Q: What surface does this 90-residue minibinder cover on its target, an acylphosphatase from unclassified Candidatus Kentron?

Target sequence: MIISRRCFVSGRVQGVYFRASTHDKAAELGVSAQAVNLADGRVRVSIQGEAAQVALLERWLWEGPPLARVDHVECAEVAPPK

Starting binder: SVENETEEERRDREAMEIAKDNFEQLLEALEKIRKEKDLTRRERRAAVQKLKIFFRRLLAKMKKKSARAARYLRRKRRRFLRAVRRALAQ

Computed backbone of the complex, before any changes:
């Protein structure tokens, strides 16, 4: 079943190629992801794919790329994009 | 216009967008490493090594998706390596 999740990642997560590494990891897991730097310093990640694979990407967001220091990840299911 | 774009043209455009965006993020990360005063030499080398690995994987991925995007990254290799040297010089 295809689901859509939106996550907000807090910490030292900008300027550490978080968006690029998220895209790379999403492709590895077979899900779609769009990551955006927010003005408040967070990264917003929108994820679409099979529930199991989406869950794997969400777990990875707590790790992030090697230079990141992830303090919190908050995710919620959202309506699929049109 | 993008409305008349062939699928291959769209694939190339999207691959180019990804390559450019990812390259700029790698440069930004290298600059952050260069400016970070609290990294030990070992930590600095480890962080830079991971960015070098990411660049090589990005190039390999683009070679499979778009020759144009791969050529872009190959031409940027000198600039990438210069940023690596600057980050390690700290």
């Amino acid at each position: 079943m295809i689901i859509s999740r939106r996550c907000f990642v807090s910490g030292r997560v900008q300027g550490v190629y978080f968006r690029a590494s998220t895209h790379d990891k999403a492709a590895e897991l077979g899900v779609s992801a769009q990551a955006v730097n927010l003005a408040d310093g967070r990264v917003r990640v929108s994820i679409q794919g099979e529930a199991a694979q989406v869950a794997l990407l969400e777990r990875w967001l707590w790790e992030g790329p090697p230079l990141a220091r992830v303090d919190h990840v908050e995710c919620a299911e959202v309506a699929p994009p049109k | 216009s993008v409305e008349n774009e062939t699928e291959e043209e769209r694939r190339d455009r999207e691959a180019m967008e990804i390559a450019k965006d990812n390259f700029e993020q790698l440069l930004e990360a290298l600059e952050k490493i260069r400016k970070e005063k609290d990294l030990t030499r070992r930590e600095r080398r480890a962080a830079v090594q991971k960015l070098k690995i990411f660049f090589r994987r990005l190039l390999a991925k683009m070679k499979k998706k778009s020759a144009r995007a791969a050529r872009y990254l190959r031409r940027k290799r000198r600039r990438f390596l210069r940023a690596v040297r600057r980050a390690l010089a700290q």

A: Two binder helices cover a target loop, G15 to Y17, the helical stretch from F18 to D24, and another loop bearing P66 and L67. All structures and binding effects here are predictions, and none of these binders has been made or measured. Each mutant is compared with the reference, the best design so far. From here on, residues are the binder's unless marked as the target's.

Q: In helix 1, N22 rests against target A20. What does N22H do?

A: It outperforms the start in silico by a wide margin and becomes the reference. H22 keeps target A20 and adds target H23, so its ring probably covers more of that helix. Elsewhere, F54 trades target A20 and D24 for target P66, and L51 leaves target Y17.

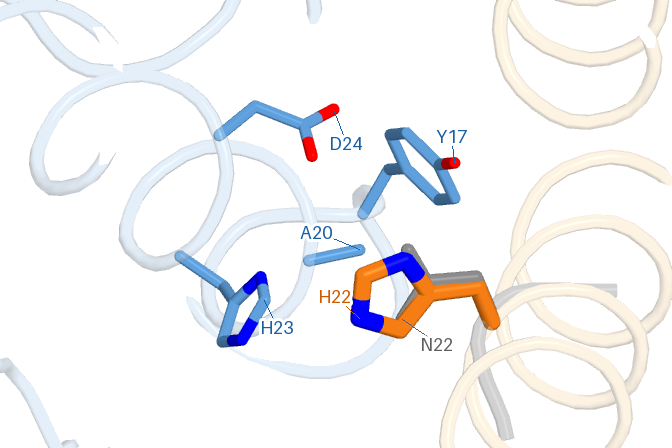
N22H near target Y17, A20, H23 and D24, with the old side chain gray, the new one orange and target residues blue. In every panel, a dashed line is a polar contact in that particular model; the text counts only contacts that most of the models share.

Q: Q25 lies against target Y17, R19 and A20, hydrogen bonding to that alanine's backbone. How does Q25F fare?

A: It is computed to be strongly unfavorable. No reliable binding pose emerges, so its contacts are unknown. Phenylalanine cannot make the hydrogen bond and may be too bulky.

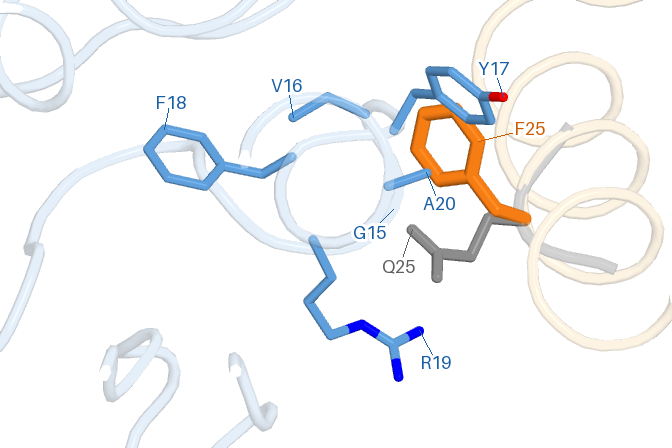
Q25F, laid onto the reference's pose, beside target G15 through A20.

Q: In helix 2, K61 forms a salt bridge with target D24. What about K61R?

A: This mutant underperforms in silico. Arginine makes the same bridge, so the contacts do not explain the loss.

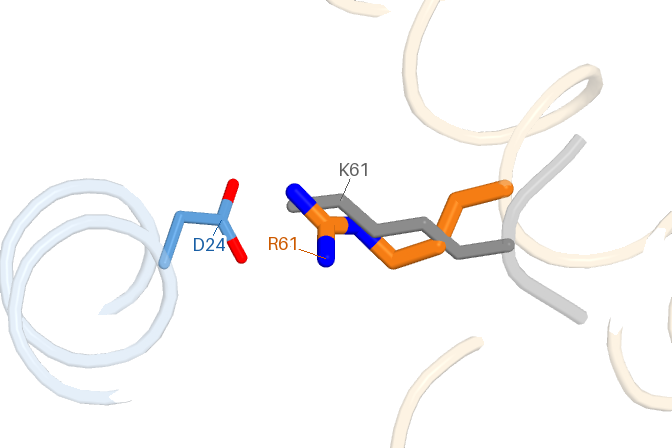
K61R beside target D24.

Q: L26, in helix 1, sits against target Y17. What happens with L26V?

A: It underperforms badly in silico. V26 has no stable target contact, while L51 picks up target Y17 and F54 swaps target P66 for target A20. Valine is probably too short to reach the tyrosine.

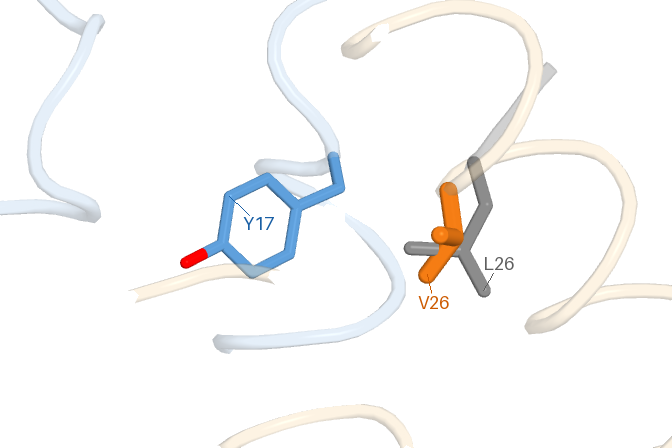
L26V beside target Y17.

Q: And L26G, at that same contact with target Y17?

A: The substitution is computed to be highly unfavorable. Glycine only grazes the tyrosine, and other contacts shift, with Q25 no longer packing against target A20 and F54 leaving target P66. Removing the side chain likely leaves a gap and may loosen the helix.

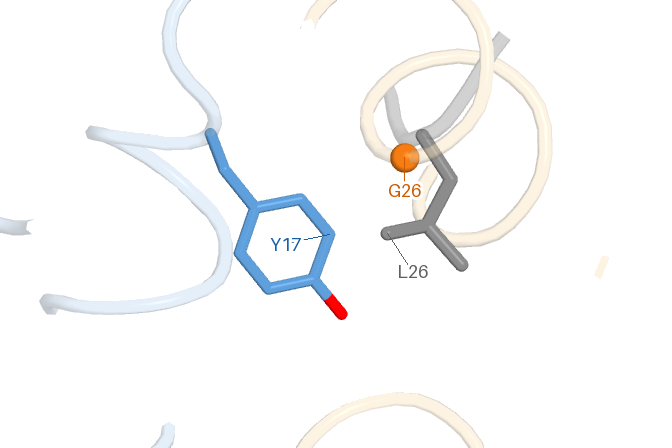
L26G with target Y17.

Q: What if L26F offers target Y17 an aromatic partner in place of leucine?

A: In silico, it underperforms severely. The binder cannot be placed with confidence, so a ring too large for the space is only a possible explanation.

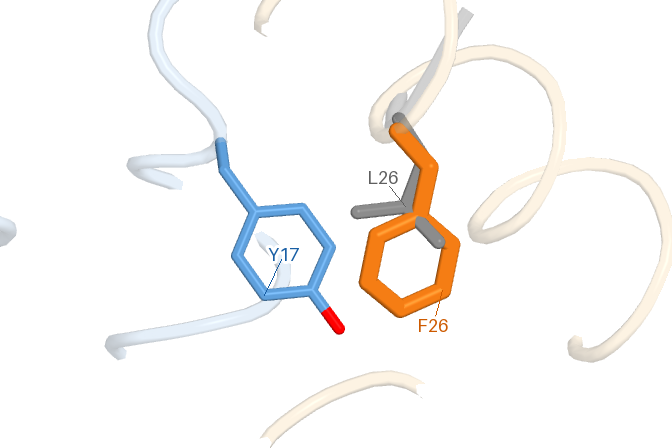
L26F next to target Y17.

Q: A29, in helix 1, touches target V16. How does A29V compare?

A: It is computed to be very unfavorable. Valine touches target V16, Y17 and L67, while K32 loses target V16. Despite the added contacts, a branched side chain may crowd this spot, and valine suits helices less well than alanine.

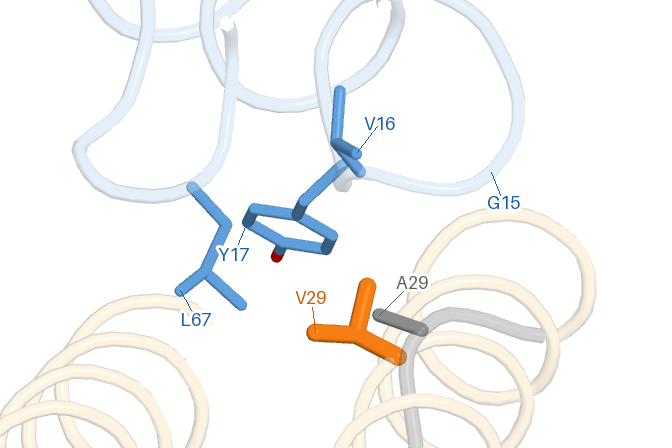
A29V among target G15, V16, Y17 and L67.

Q: L26I puts an isomer of leucine opposite target Y17. What follows?

A: It underperforms in silico, though less than valine does there. Isoleucine keeps the tyrosine contact, which suggests that reach helps but that branching next to the backbone fits less well.

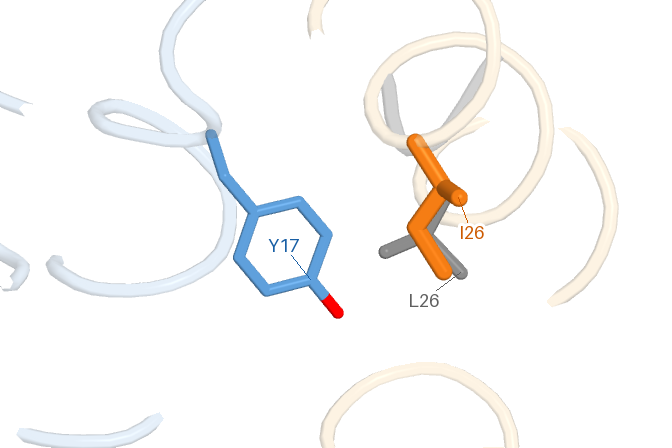
L26I beside target Y17.

Q: In helix 2, K50 leans on target P66. What does K50R do?

A: It is computed to be about neutral, so lysine stays. Arginine leans on the same proline, and one long, positive side chain apparently serves as well as the other.

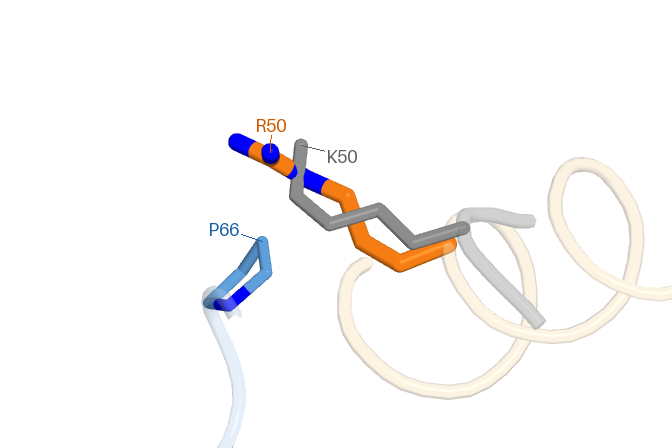
K50R beside target P66.

Q: I18, in helix 1, only brushes target H23. And I18M?

A: The mutant is roughly level with the reference in silico and is not kept. Methionine makes fuller contact with target H23, but that seems to add little from this position.

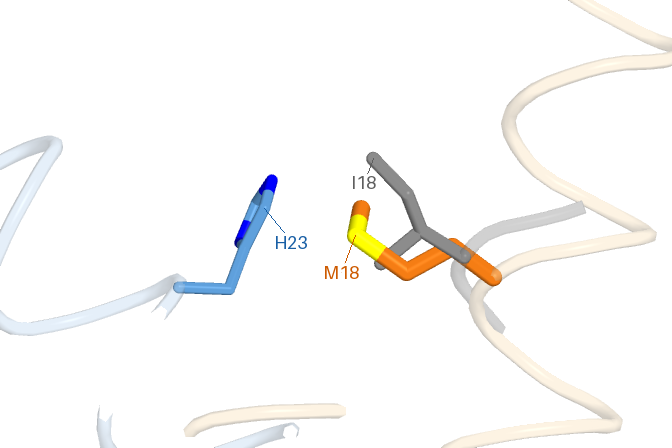
I18M beside target H23.

Q: F54, in helix 2, contacts target Y17 and P66. How does F54W do?

A: It underperforms heavily in silico. Tryptophan keeps target Y17 but exchanges target P66 for target S21 and D24, while A47 gains target L67. The larger ring may press awkwardly on the polar side of the target helix.

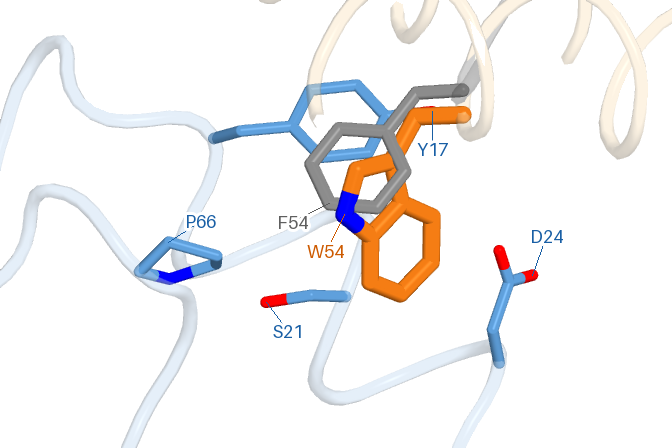
F54W among target Y17, S21, D24 and P66.

Q: In the reference, E28 of helix 1 makes a salt bridge with target R19. What about E28N?

A: That is computed to be strongly unfavorable. Asparagine merely skims target G15 and the bridge is gone, so the lost charge and reach are the likely causes.

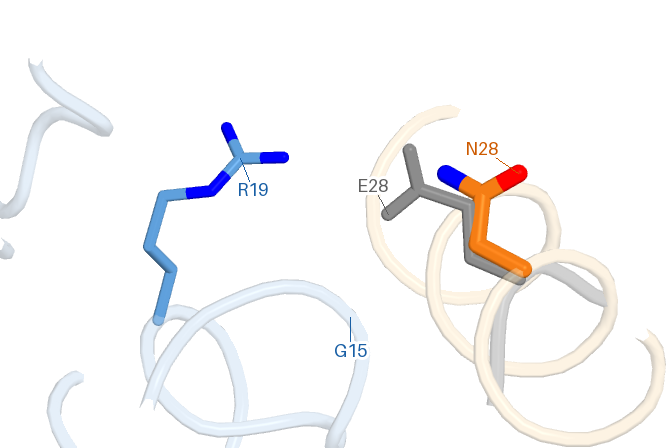
E28N with target G15 and R19.

Q: F54I replaces the ring that meets target Y17 and P66. What is the result?

A: It roughly matches the reference in silico, and phenylalanine stays. Isoleucine holds target Y17 without the proline, and H22 also reaches that tyrosine. Hydrophobic contact with target Y17 seems sufficient here, provided the side chain is not oversized.

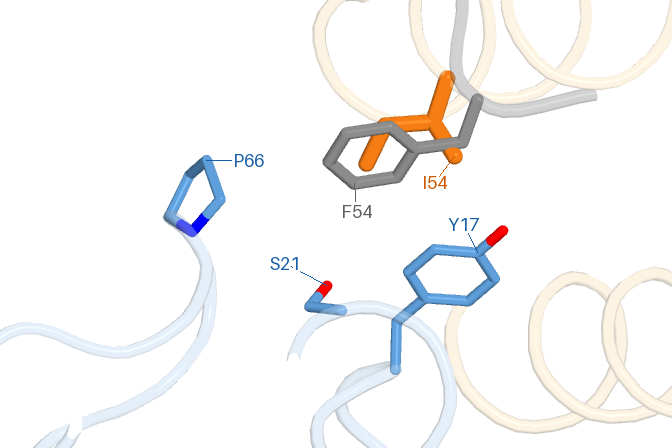
F54I near target Y17, S21 and P66.

Q: H22 spans target A20 and H23. How does H22V fare?

A: By a large margin, it underperforms in silico. Valine retains only target A20, while L51 and F54 return to contacts much like their starting ones. Both valine and asparagine miss target H23, which supports the idea that histidine's reach matters.

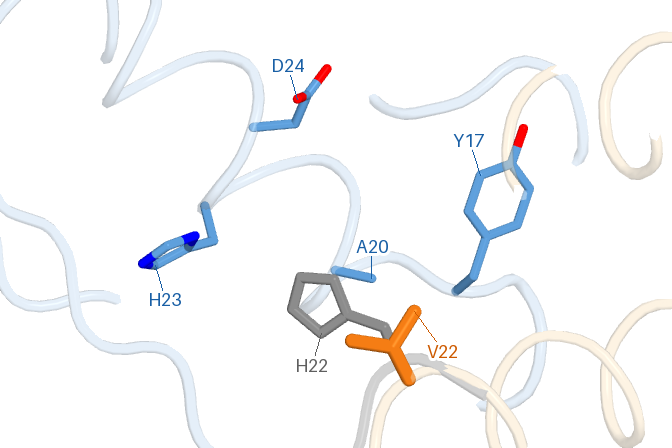
H22V near target Y17, A20, H23 and D24.

Q: K32, in helix 1, lies against target R12 and V16. What does K32N do?

A: It is computed to be favorable and joins H22 in the reference. Asparagine gives up those contacts for a hydrogen bond to the backbone of target G15. The short amide probably suits this loop, and removing a positive charge near target R12 may also help.

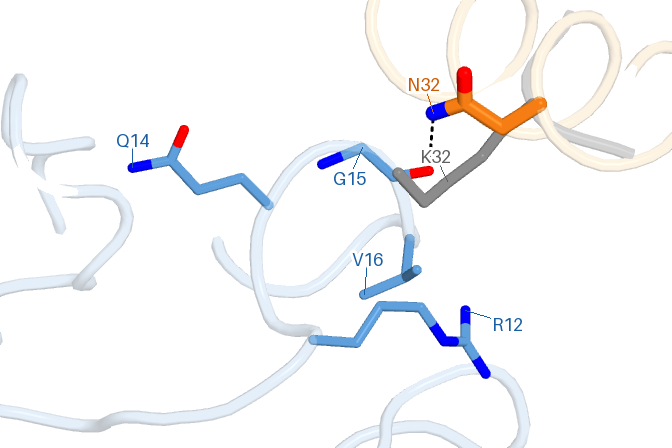
K32N with target R12, Q14, G15 and V16.

Q: And K50I, where lysine rests on target P66?

A: This mutant outperforms the reference in silico and replaces it. Isoleucine contacts both target P66 and L67, a nonpolar patch that likely prefers it to lysine or arginine. Meanwhile I18 settles against target H23, H22 gains target Y17, and A29 loses target V16.

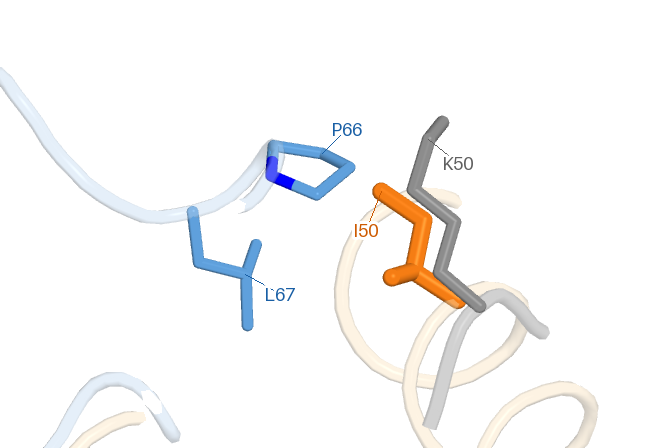
K50I beside target P66 and L67.

Q: Q25 still meets target Y17, R19 and A20, with its hydrogen bond intact. What happens with Q25D?

A: The substitution is computed to be unfavorable. Aspartate keeps target Y17 and forms a salt bridge with target R19, but loses target A20. The charge pair apparently cannot replace the backbone hydrogen bond, which phenylalanine cannot supply either.

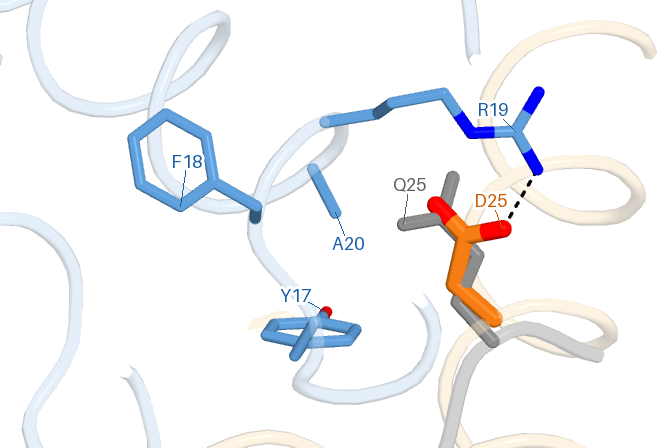
Q25D near target Y17, F18, R19 and A20.

Q: What does L26H do to leucine's contact with target Y17?

A: It underperforms sharply in silico. Histidine still touches the tyrosine and L51 joins it there, but H22 loses that contact and I50 loses target L67. A polar, flat ring is probably a poor match for a space that fits leucine.

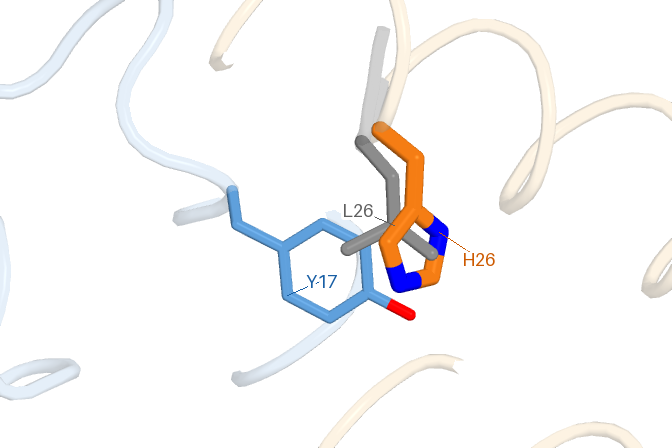
L26H beside target Y17.

Q: N32 hydrogen bonds to the backbone of target G15. How does N32D compare?

A: It is computed to be highly unfavorable. Aspartate only brushes target Q14 and G15, and the bond disappears. Asparagine likely donates a hydrogen to a backbone carbonyl, which a carboxylate of nearly the same shape cannot do.

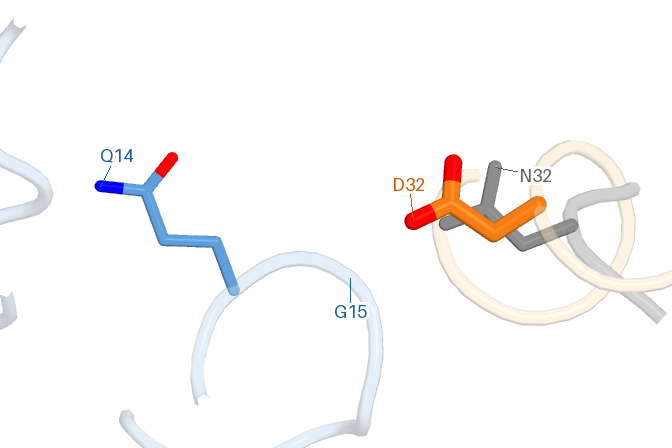
N32D with target Q14 and G15.

Q: Which design ranks highest overall?

A: N22H/K32N/K50I, which far outperforms the start in silico and has a confidently predicted interface.

Its sequence: SVENETEEERRDREAMEIAKDHFEQLLEALENIRKEKDLTRRERRAAVQILKIFFRRLLAKMKKKSARAARYLRRKRRRFLRAVRRALAQ

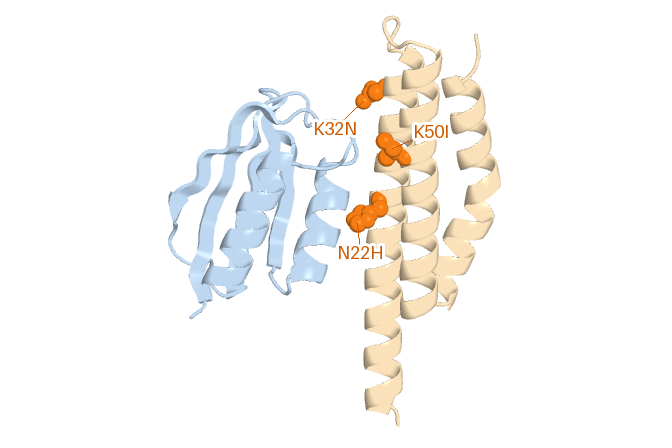
The whole complex, with the target pale blue, the binder pale orange and the N22H/K32N/K50I side chains as orange spheres.

Q: What does this target want from a binder?

A: The predictions favor surrounding target Y17 with H22, Q25, L26 and F54. Position 26 prefers leucine to every alternative tried, whereas 54 accepts phenylalanine or isoleucine. Histidine at 22 extends coverage to target H23, and a nonpolar isoleucine at 50 suits target P66 and L67.

Among polar contacts, they favor neutral amides that bond to the target's backbone: Q25 to target A20 and N32 to target G15. They also favor lysine at 61 opposite target D24, and glutamate at 28, although in the final model it rests on target G15 without the bridge to target R19.

The changes to avoid, by these predictions, are aspartate in place of either amide, added bulk such as Q25F, A29V or F54W, shortened reach such as H22V, L26V or E28N, and even the conservative K61R. Extra contacts alone do not ensure better predicted binding, since the side chain's shape and chemistry also appear to need a match on the target.